The target, Mini-ribonuclease 3 from the Terrabacteria group: MNTKLINIQVLALLGDAIYSLYIREKLIEVGYNDIEKIQKKQVEYVSAKGEVKALNYLIDNNLLTNDELDIVKRGRNYKNNSHPKNTDIITYKLSTGFESLLGDLYLNNNERLYEILNLIEVK

The starting nanobody, numbered sequentially rather than by an antibody scheme: QVQLVESGGGLVQAGGTLKLSCAASGSITLIDEMAWYRQAPGKQRELVASINHLDFTNYADSVKGRFTISKDNAENTLYLRMNSLKPEDTAVYYCKAFRPRGTSYYIYWGQGTQVTVSS

Backbone model:
Amino acid sequence: MNTKLINIQVLALLGDAIYSLYIREKLIEVGYNDIEKIQKKQVEYVSAKGEVKALNYLIDNNLLTNDELDIVKRGRNYKNNSHPKNTDIITYKLSTGFESLLGDLYLNNNERLYEILNLIEVK
Amino acid sequence: QVQLVESGGGLVQAGGTLKLSCAASGSITLIDEMAWYRQAPGKQRELVASINHLDFTNYADSVKGRFTISKDNAENTLYLRMNSLKPEDTAVYYCKAFRPRGTSYYIYWGQGTQVTVSS
């Protein structure tokens, strides 16, 4: 299946689920065992701001390929006239780009997905 | 641990067909992605084709339409059917498996099988 034929917002939806799962698994692995603490801690990572922080780290350190950056740009540039009330439009669009990348990699290159996820520090 | 053993390589004339097999020790149902790579003399190892646990496939542009990747979970075997072979397909072909475990992962490589395409 060619993910370039898949609606970029569908890829972002998939990426959102993947990242939430990964962060929760990581928090359990580092020792969290309290549902309320996990719920509070995961927001540092899975919120739009947390996702943009991870994306900026990857970009600033030249850790993404040009093809991967193109996927991020497709997700960021999707025409949408609305955004969540508590998140500025730039942060929301960038987080959508990050999630689109993760969704694409889940379908096209699982190894690369995990390589990228493992570069993101979770404490 | 998963061990991978390739077979089916050999010498074939241009335009010919080969089918490579990669037998896995143990079940491949826990493997999220398997792939064929190849390495020609003096060149870097390159992806040829991959297939994941949802049966999504990816092919290098140079082999699209000529090669088909498939797997058989019951036989724990990955296949690469190579049609319309060209001299530039000459390489050692490697089987690769990717297995996630929690937030980490393992990568397994086979020893490779030689494919030689004569003009």
């Amino acid at each position: 299946m060619n993910t370039k034929l898949i609606n970029i917002q569908v890829l972002a939806l998939l990426g959102d689920a993947i990242y939430s799962l990964y962060i929760r698994e990581k928090l359990i692995e580092v020792g969290y065992n309290d549902i309320e603490k996990i719920q509070k801690k995961q927001v540092e990572y899975v919120s739009a701001k947390g996702e943009v922080k991870a994306l900026n780290y990857l970009i600033d350190n030249n850790l993404l390929t040009n093809d991967e950056l193109d996927i991020v740009k497709r997700g960021r540039n999707y025409k949408n006239n609305s955004h969540p009330k508590n998140t500025d439009i730039i942060t929301y669009k960038l987080s959508t780009g990050f999630e689109s990348l993760l969704g694409d990699l889940y379908l096209n290159n699982n190894e690369r997905l995990y390589e990228i996820l493992n570069l993101i520090e979770v404490k | 641990q998963v061990q991978l053993v390739e077979s089916g390589g050999g010498l074939v004339q241009a335009g010919g067909t080969l089918k490579l097999s990669c037998a896995a020790s143990g079940s491949i149902t826990l493997i999220d992605e398997m792939a064929w790579y190849r390495q020609a003399p003096g060149k870097q190892r390159e992806l040829v084709a991959s297939i994941n646990h949802l049966d999504f496939t990816n092919y290098a542009d140079s082999v699209k339409g000529r090669f088909t990747i498939s797997k058989d979970n019951a036989e724990n075997t990955l296949y690469l059917r190579m049609n319309s072979l060209k001299p530039e397909d000459t390489a050692v072909y490697y089987c690769k498996a990717f297995r996630p475990r929690g937030t980490s992962y393992y990568i397994y490589w086979g020893q490779g099988t030689q494919v030689t395409v004569s003009s």

The site was largely helical. It included the target's Y22 to E29, its Y106 to N118 with a loop at N109, and residues near its N-terminus. All structures and effects here came from computation, not experiment. Each round was compared with the template, the best design up to that point. The starting nanobody had no reliable modelled pose.

## Round 1: Y105→L

Y105→L replaced an aromatic CDR3 residue, which had no assignable contacts, with an aliphatic one. The result was a predicted loss. The variant also lacked a dependable pose, so contacts could not explain it.

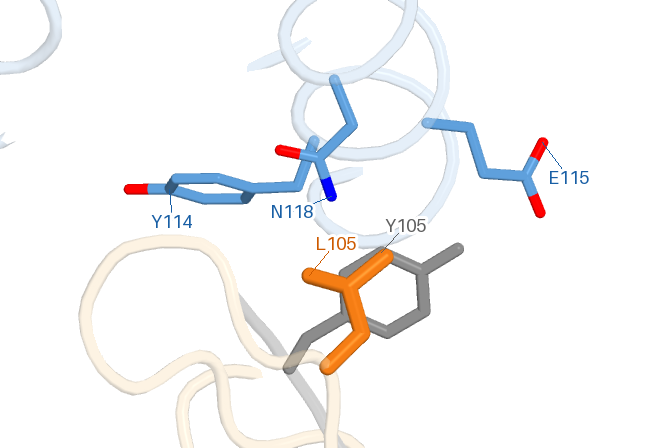
Y105→L with target Y114, E115 and N118, showing the old side chain in gray, the new in orange and target residues in blue. These views use one predicted model apiece and draw its polar contacts as dashes; a bond that most other predictions lack is treated as absent in the text.

## Round 2: T103→V

T103→V swapped a hydroxyl for a methyl in CDR3, where the threonine's partners were still unknown. This brought a predicted loss. Valine keeps the branched shape, so the hydroxyl may have mattered, though no pose emerged to support this.

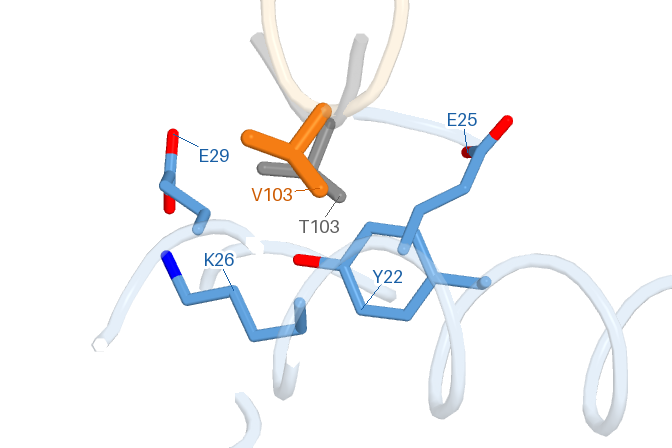
T103→V with target Y22, E25, K26 and E29.

## Round 3: G102→V

G102→V added a side chain to a CDR3 glycine with no established contacts. A loss was predicted, and the pose remained uncertain. Valine may have restricted a backbone that needed glycine's freedom.

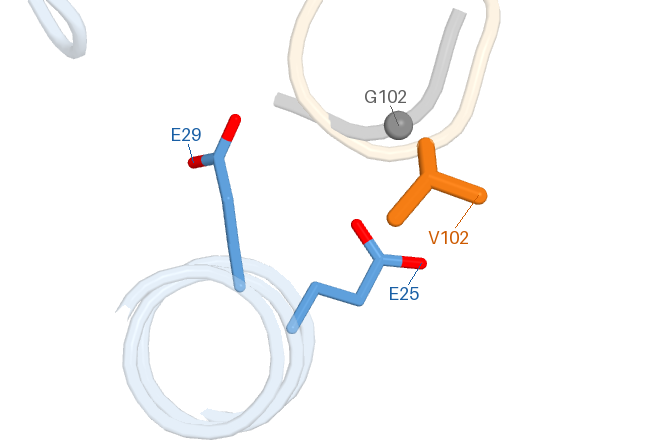
G102→V with target E25 and E29.

## Round 4: P100→I + T103→N + S104→Y

P100→I + T103→N + S104→Y changed three CDR3 residues, none with known partners. Together they gave a predicted loss. No convincing pose appeared and no single mutation could be blamed, so the starting sequence remained the template.

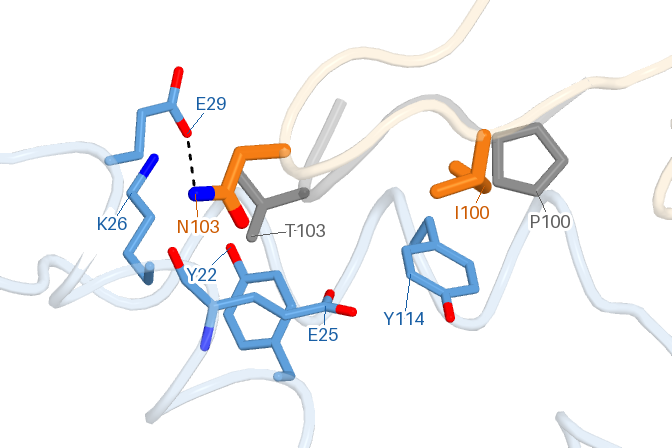
T103→N and P100→I with target Y22, E25, K26, E29 and Y114.

## Round 5: D32→N

D32→N neutralized a CDR1 aspartate whose contacts were undefined. It produced a predicted gain and became the template. A pose could now be read, with the binder's N32 hydrogen-bonded to target N110. Asparagine can donate a hydrogen bond where aspartate only accepts, and losing the charge may also have helped near the target's acidic E111.

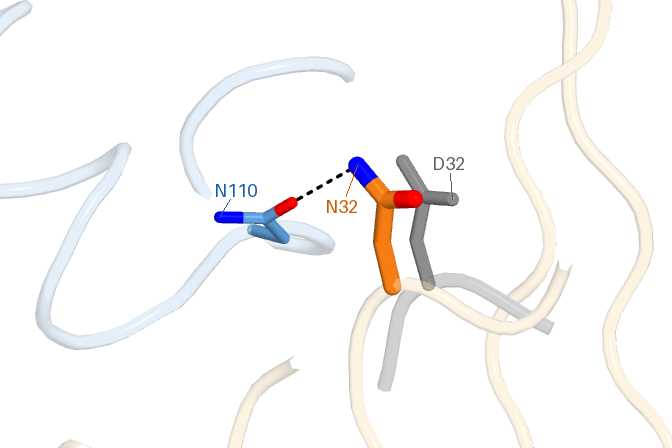
D32→N with target N110.

## Round 6: N52→D + T103→N + Y105→F

N52→D + T103→N + Y105→F altered three contacting residues. N52 in CDR2 had hydrogen-bonded to the backbone of target L107, and Y105 had rested against target Y114. T103 had nestled among the target's Y22, E25, K26 and E29, hydrogen-bonding to E29 and, through backbone bonds, to E29 and N118.

The predicted loss was large, and the pose became unreliable. Aspartate may have been unable to replace the bond at 52, or asparagine may have fitted poorly at 103, but the effects could not be separated.

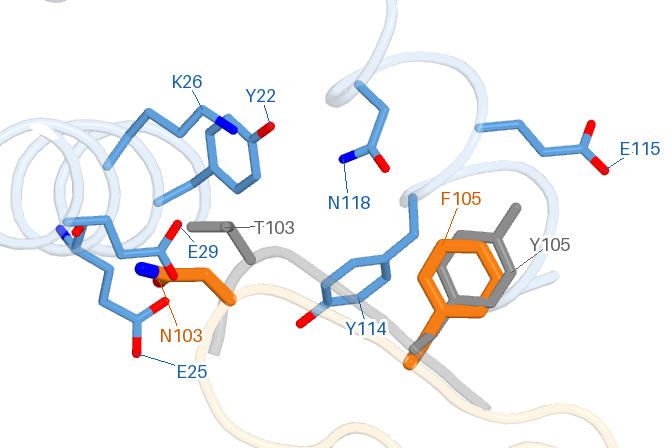
T103→N and Y105→F, overlaid on the template's pose, with target Y22, E25, K26, E29 and Y114.

## Round 7: P100→F

P100→F put an aromatic ring in place of the CDR3 proline that lay against target Y114. A large predicted loss followed, with no trustworthy pose. Phenylalanine was probably too bulky for the space beside that tyrosine.

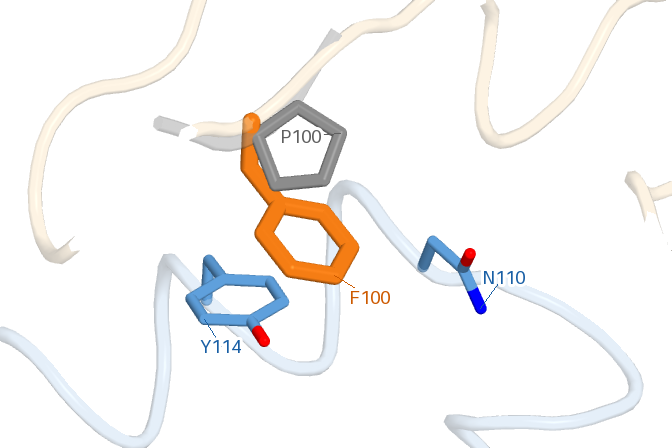
P100→F with target N110 and Y114.

## Round 8: R101→V

R101→V replaced a CDR3 arginine that had no consistent contact with the target. The variant showed a predicted gain and was carried forward. Valine made no lasting contact either, leaving the gain unexplained, although a branched residue might have steadied the loop.

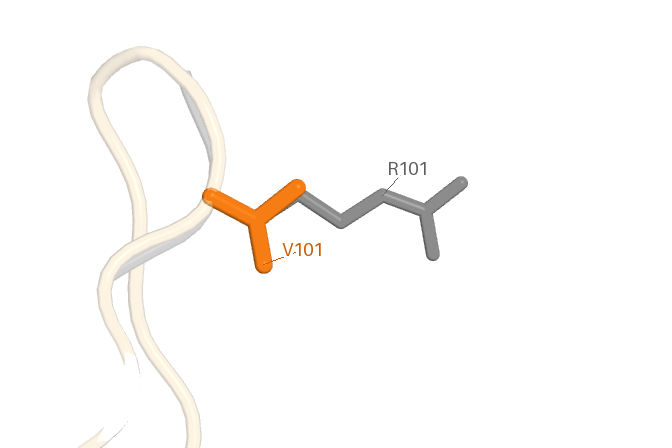
R101→V, with no target residue near enough to draw.

## Round 9: N32→D + N58→D + F98→M

N32→D + N58→D + F98→M introduced two acids and removed a ring. N32 had hydrogen-bonded to target N110, and N58 in CDR2 to both the side chain and backbone of target N108. F98 in CDR3 had packed against the target's N110, E111 and Y114.

The combination caused a large predicted loss and left the pose unresolved. Reversing round 5 plausibly contributed, while the shares of the other two mutations were unknown.

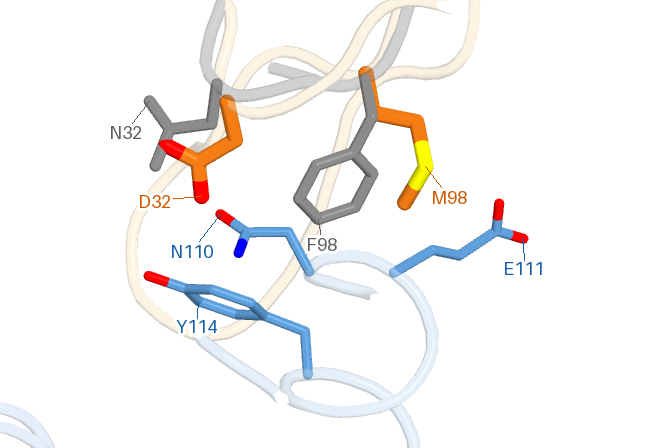
F98→M and N32→D, overlaid on the template's pose, with target N110, E111 and Y114.

## Round 10: E33→A + F98→M + Y105→H

E33→A + F98→M + Y105→H spanned CDR1 and CDR3. E33 had leaned on target N109 and N110 and hydrogen-bonded to the N110 backbone. F98 had covered target N110, E111 and Y114, and Y105 had also met Y114.

Here the prediction was a large loss, without a credible pose. Alanine could not supply a side-chain hydrogen bond, and both aromatic partners of Y114 had changed. F98→M was shared with round 9, which made it suspect, but it was never tried alone.

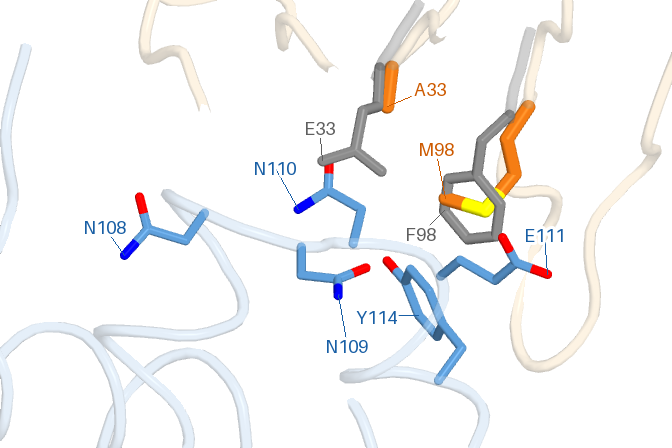
F98→M and E33→A with target N108, N109, N110, E111 and Y114.

## Round 11: S104→R

S104→R lengthened a CDR3 residue that had only grazed target Y114. Predicted binding was essentially unchanged, and the template stayed. Arginine merely brushed target E29 without forming a salt bridge, suggesting a peripheral position.

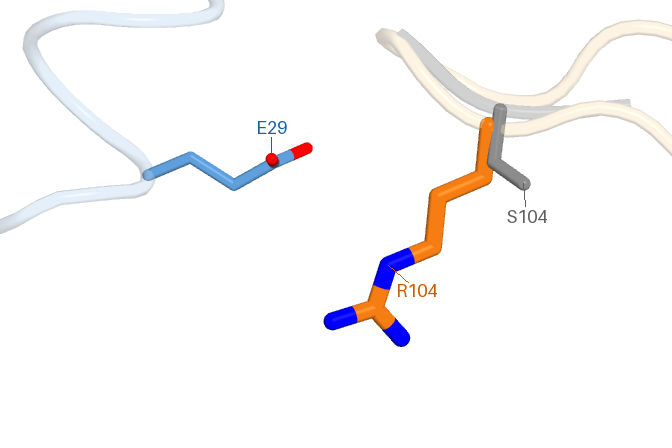
S104→R with target E29.

## Round 12: E33→Q + N52→T + S104→R

E33→Q + N52→T + S104→R changed one residue in each CDR. E33 had contacted target N109 and N110, N52 had bonded to the target's L107 backbone, and S104 had skimmed target Y114. This set yielded a predicted gain and became the template.

Q33 hydrogen-bonded to N109 and to the backbone of both N110 and E111. T52 kept the L107 bond and added packing against target N108, while N32 now also packed against N110. R104 only lightly touched E29 and Y114. Because S104→R alone had been neutral, the gain probably came from Q33, T52 or both. Glutamine, like asparagine in round 5, offered an uncharged hydrogen-bond donor in place of an acid.

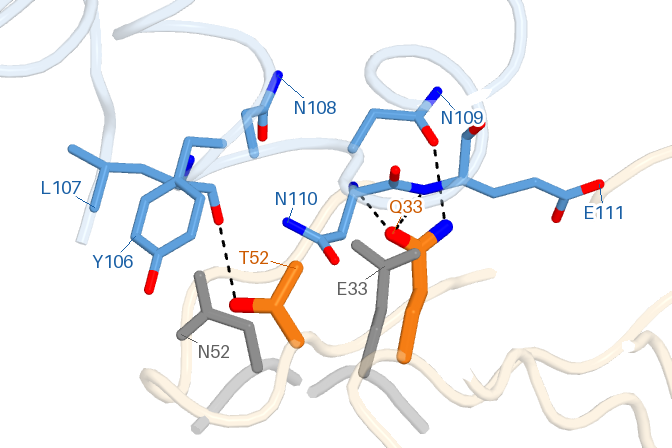
E33→Q and N52→T with target Y106 through E111.

## Round 13: F56→L + K96→R + R104→K

F56→L + K96→R + R104→K made three conservative substitutions. F56 in CDR2 had lain across the target's M1, T3, I6 and L107. K96 in CDR3 had formed a salt bridge with target E111, and R104 had made glancing contacts.

They added up to a large predicted loss. R96 kept the salt bridge and K104 still grazed E29, but L56 reached only M1 and L107, and T52 lost its hold on L107 and N108. The smaller leucine may have loosened CDR2, though it was not tested separately.

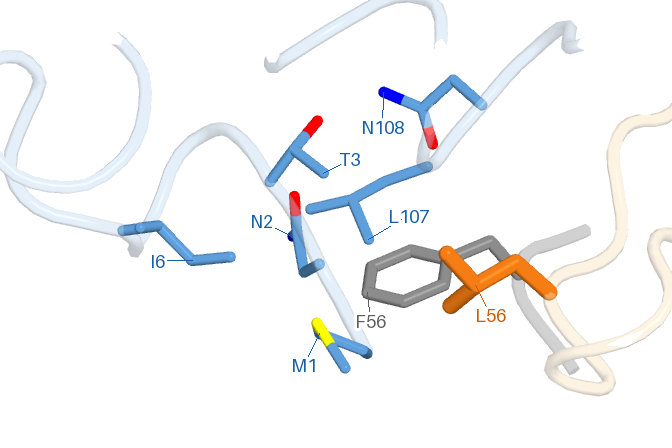
F56→L with target M1, N2, T3, I6, L107 and N108.

## Round 14: P100→A

P100→A trimmed the proline that touched target Y114. There was no appreciable predicted change, and the template was retained. Alanine still met Y114, although the N32 hydrogen bond to target N110 and the T103 backbone bond to target N118 disappeared. Read with round 7, this suggested that small size mattered more than the proline ring.

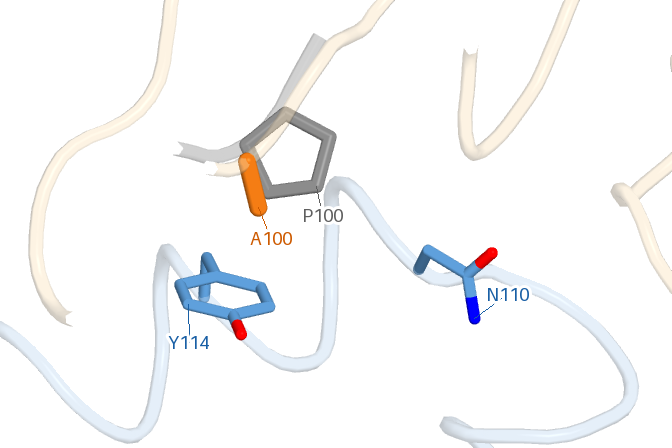
P100→A with target N110 and Y114.

## Round 15: L54→G

L54→G removed the CDR2 side chain that sat against target Y106. The outcome was a predicted loss. Glycine held no stable contact, so the likely cost was the lost hydrophobic packing, perhaps along with a more flexible loop.

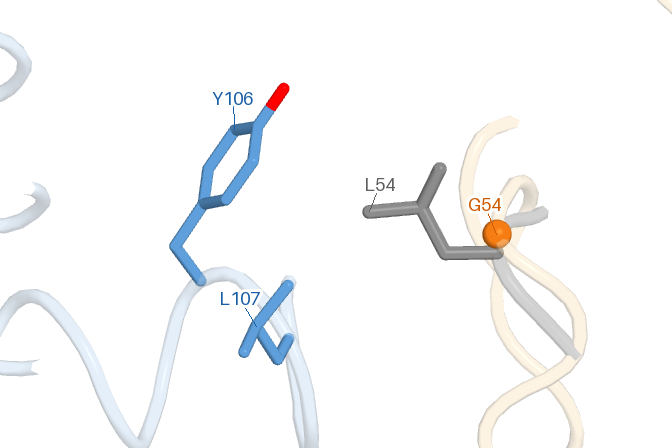
L54→G with target Y106 and L107.

## What the predictions favored

The best design came from round 12 and carried D32→N + E33→Q + N52→T + R101→V + S104→R: QVQLVESGGGLVQAGGTLKLSCAASGSITLINQMAWYRQAPGKQRELVASITHLDFTNYADSVKGRFTISKDNAENTLYLRMNSLKPEDTAVYYCKAFRPVGTRYYIYWGQGTQVTVSS

It showed a large predicted gain over the start, and its modelled interface was moderately confident.

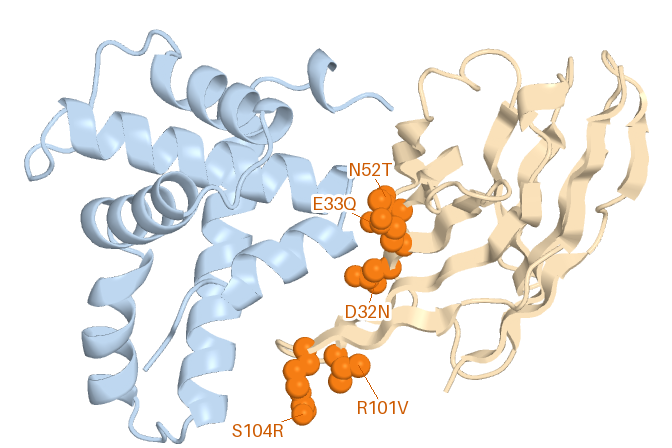
The whole complex, with the target pale blue, the binder pale orange and side chains differing from the start as orange spheres.

Along the target's L107 to E111, the predictions favored neutral hydrogen-bonding side chains, supplied by the binder's N32, Q33, T52 and N58, with a positive charge at 96 opposite E111. Hydrophobic packing flanked this network. L54 met target Y106, F56 covered the N-terminal patch and L107, and F98 and Y105 met Y114 alongside a small residue at 100. T103 offered a compact side chain against target Y22, E25 and K26 and a hydroxyl for E29. Valine was preferred to arginine at 101 without a visible contact, and 104 accepted serine or arginine.

The predictions disfavored aspartate at 32, bulk at 100, glycine at 54, valine at 102 or 103, and leucine at 105. Acids at 52 or 58 and non-aromatic residues at 56 or 98 also looked risky, but that evidence came only from combined mutations.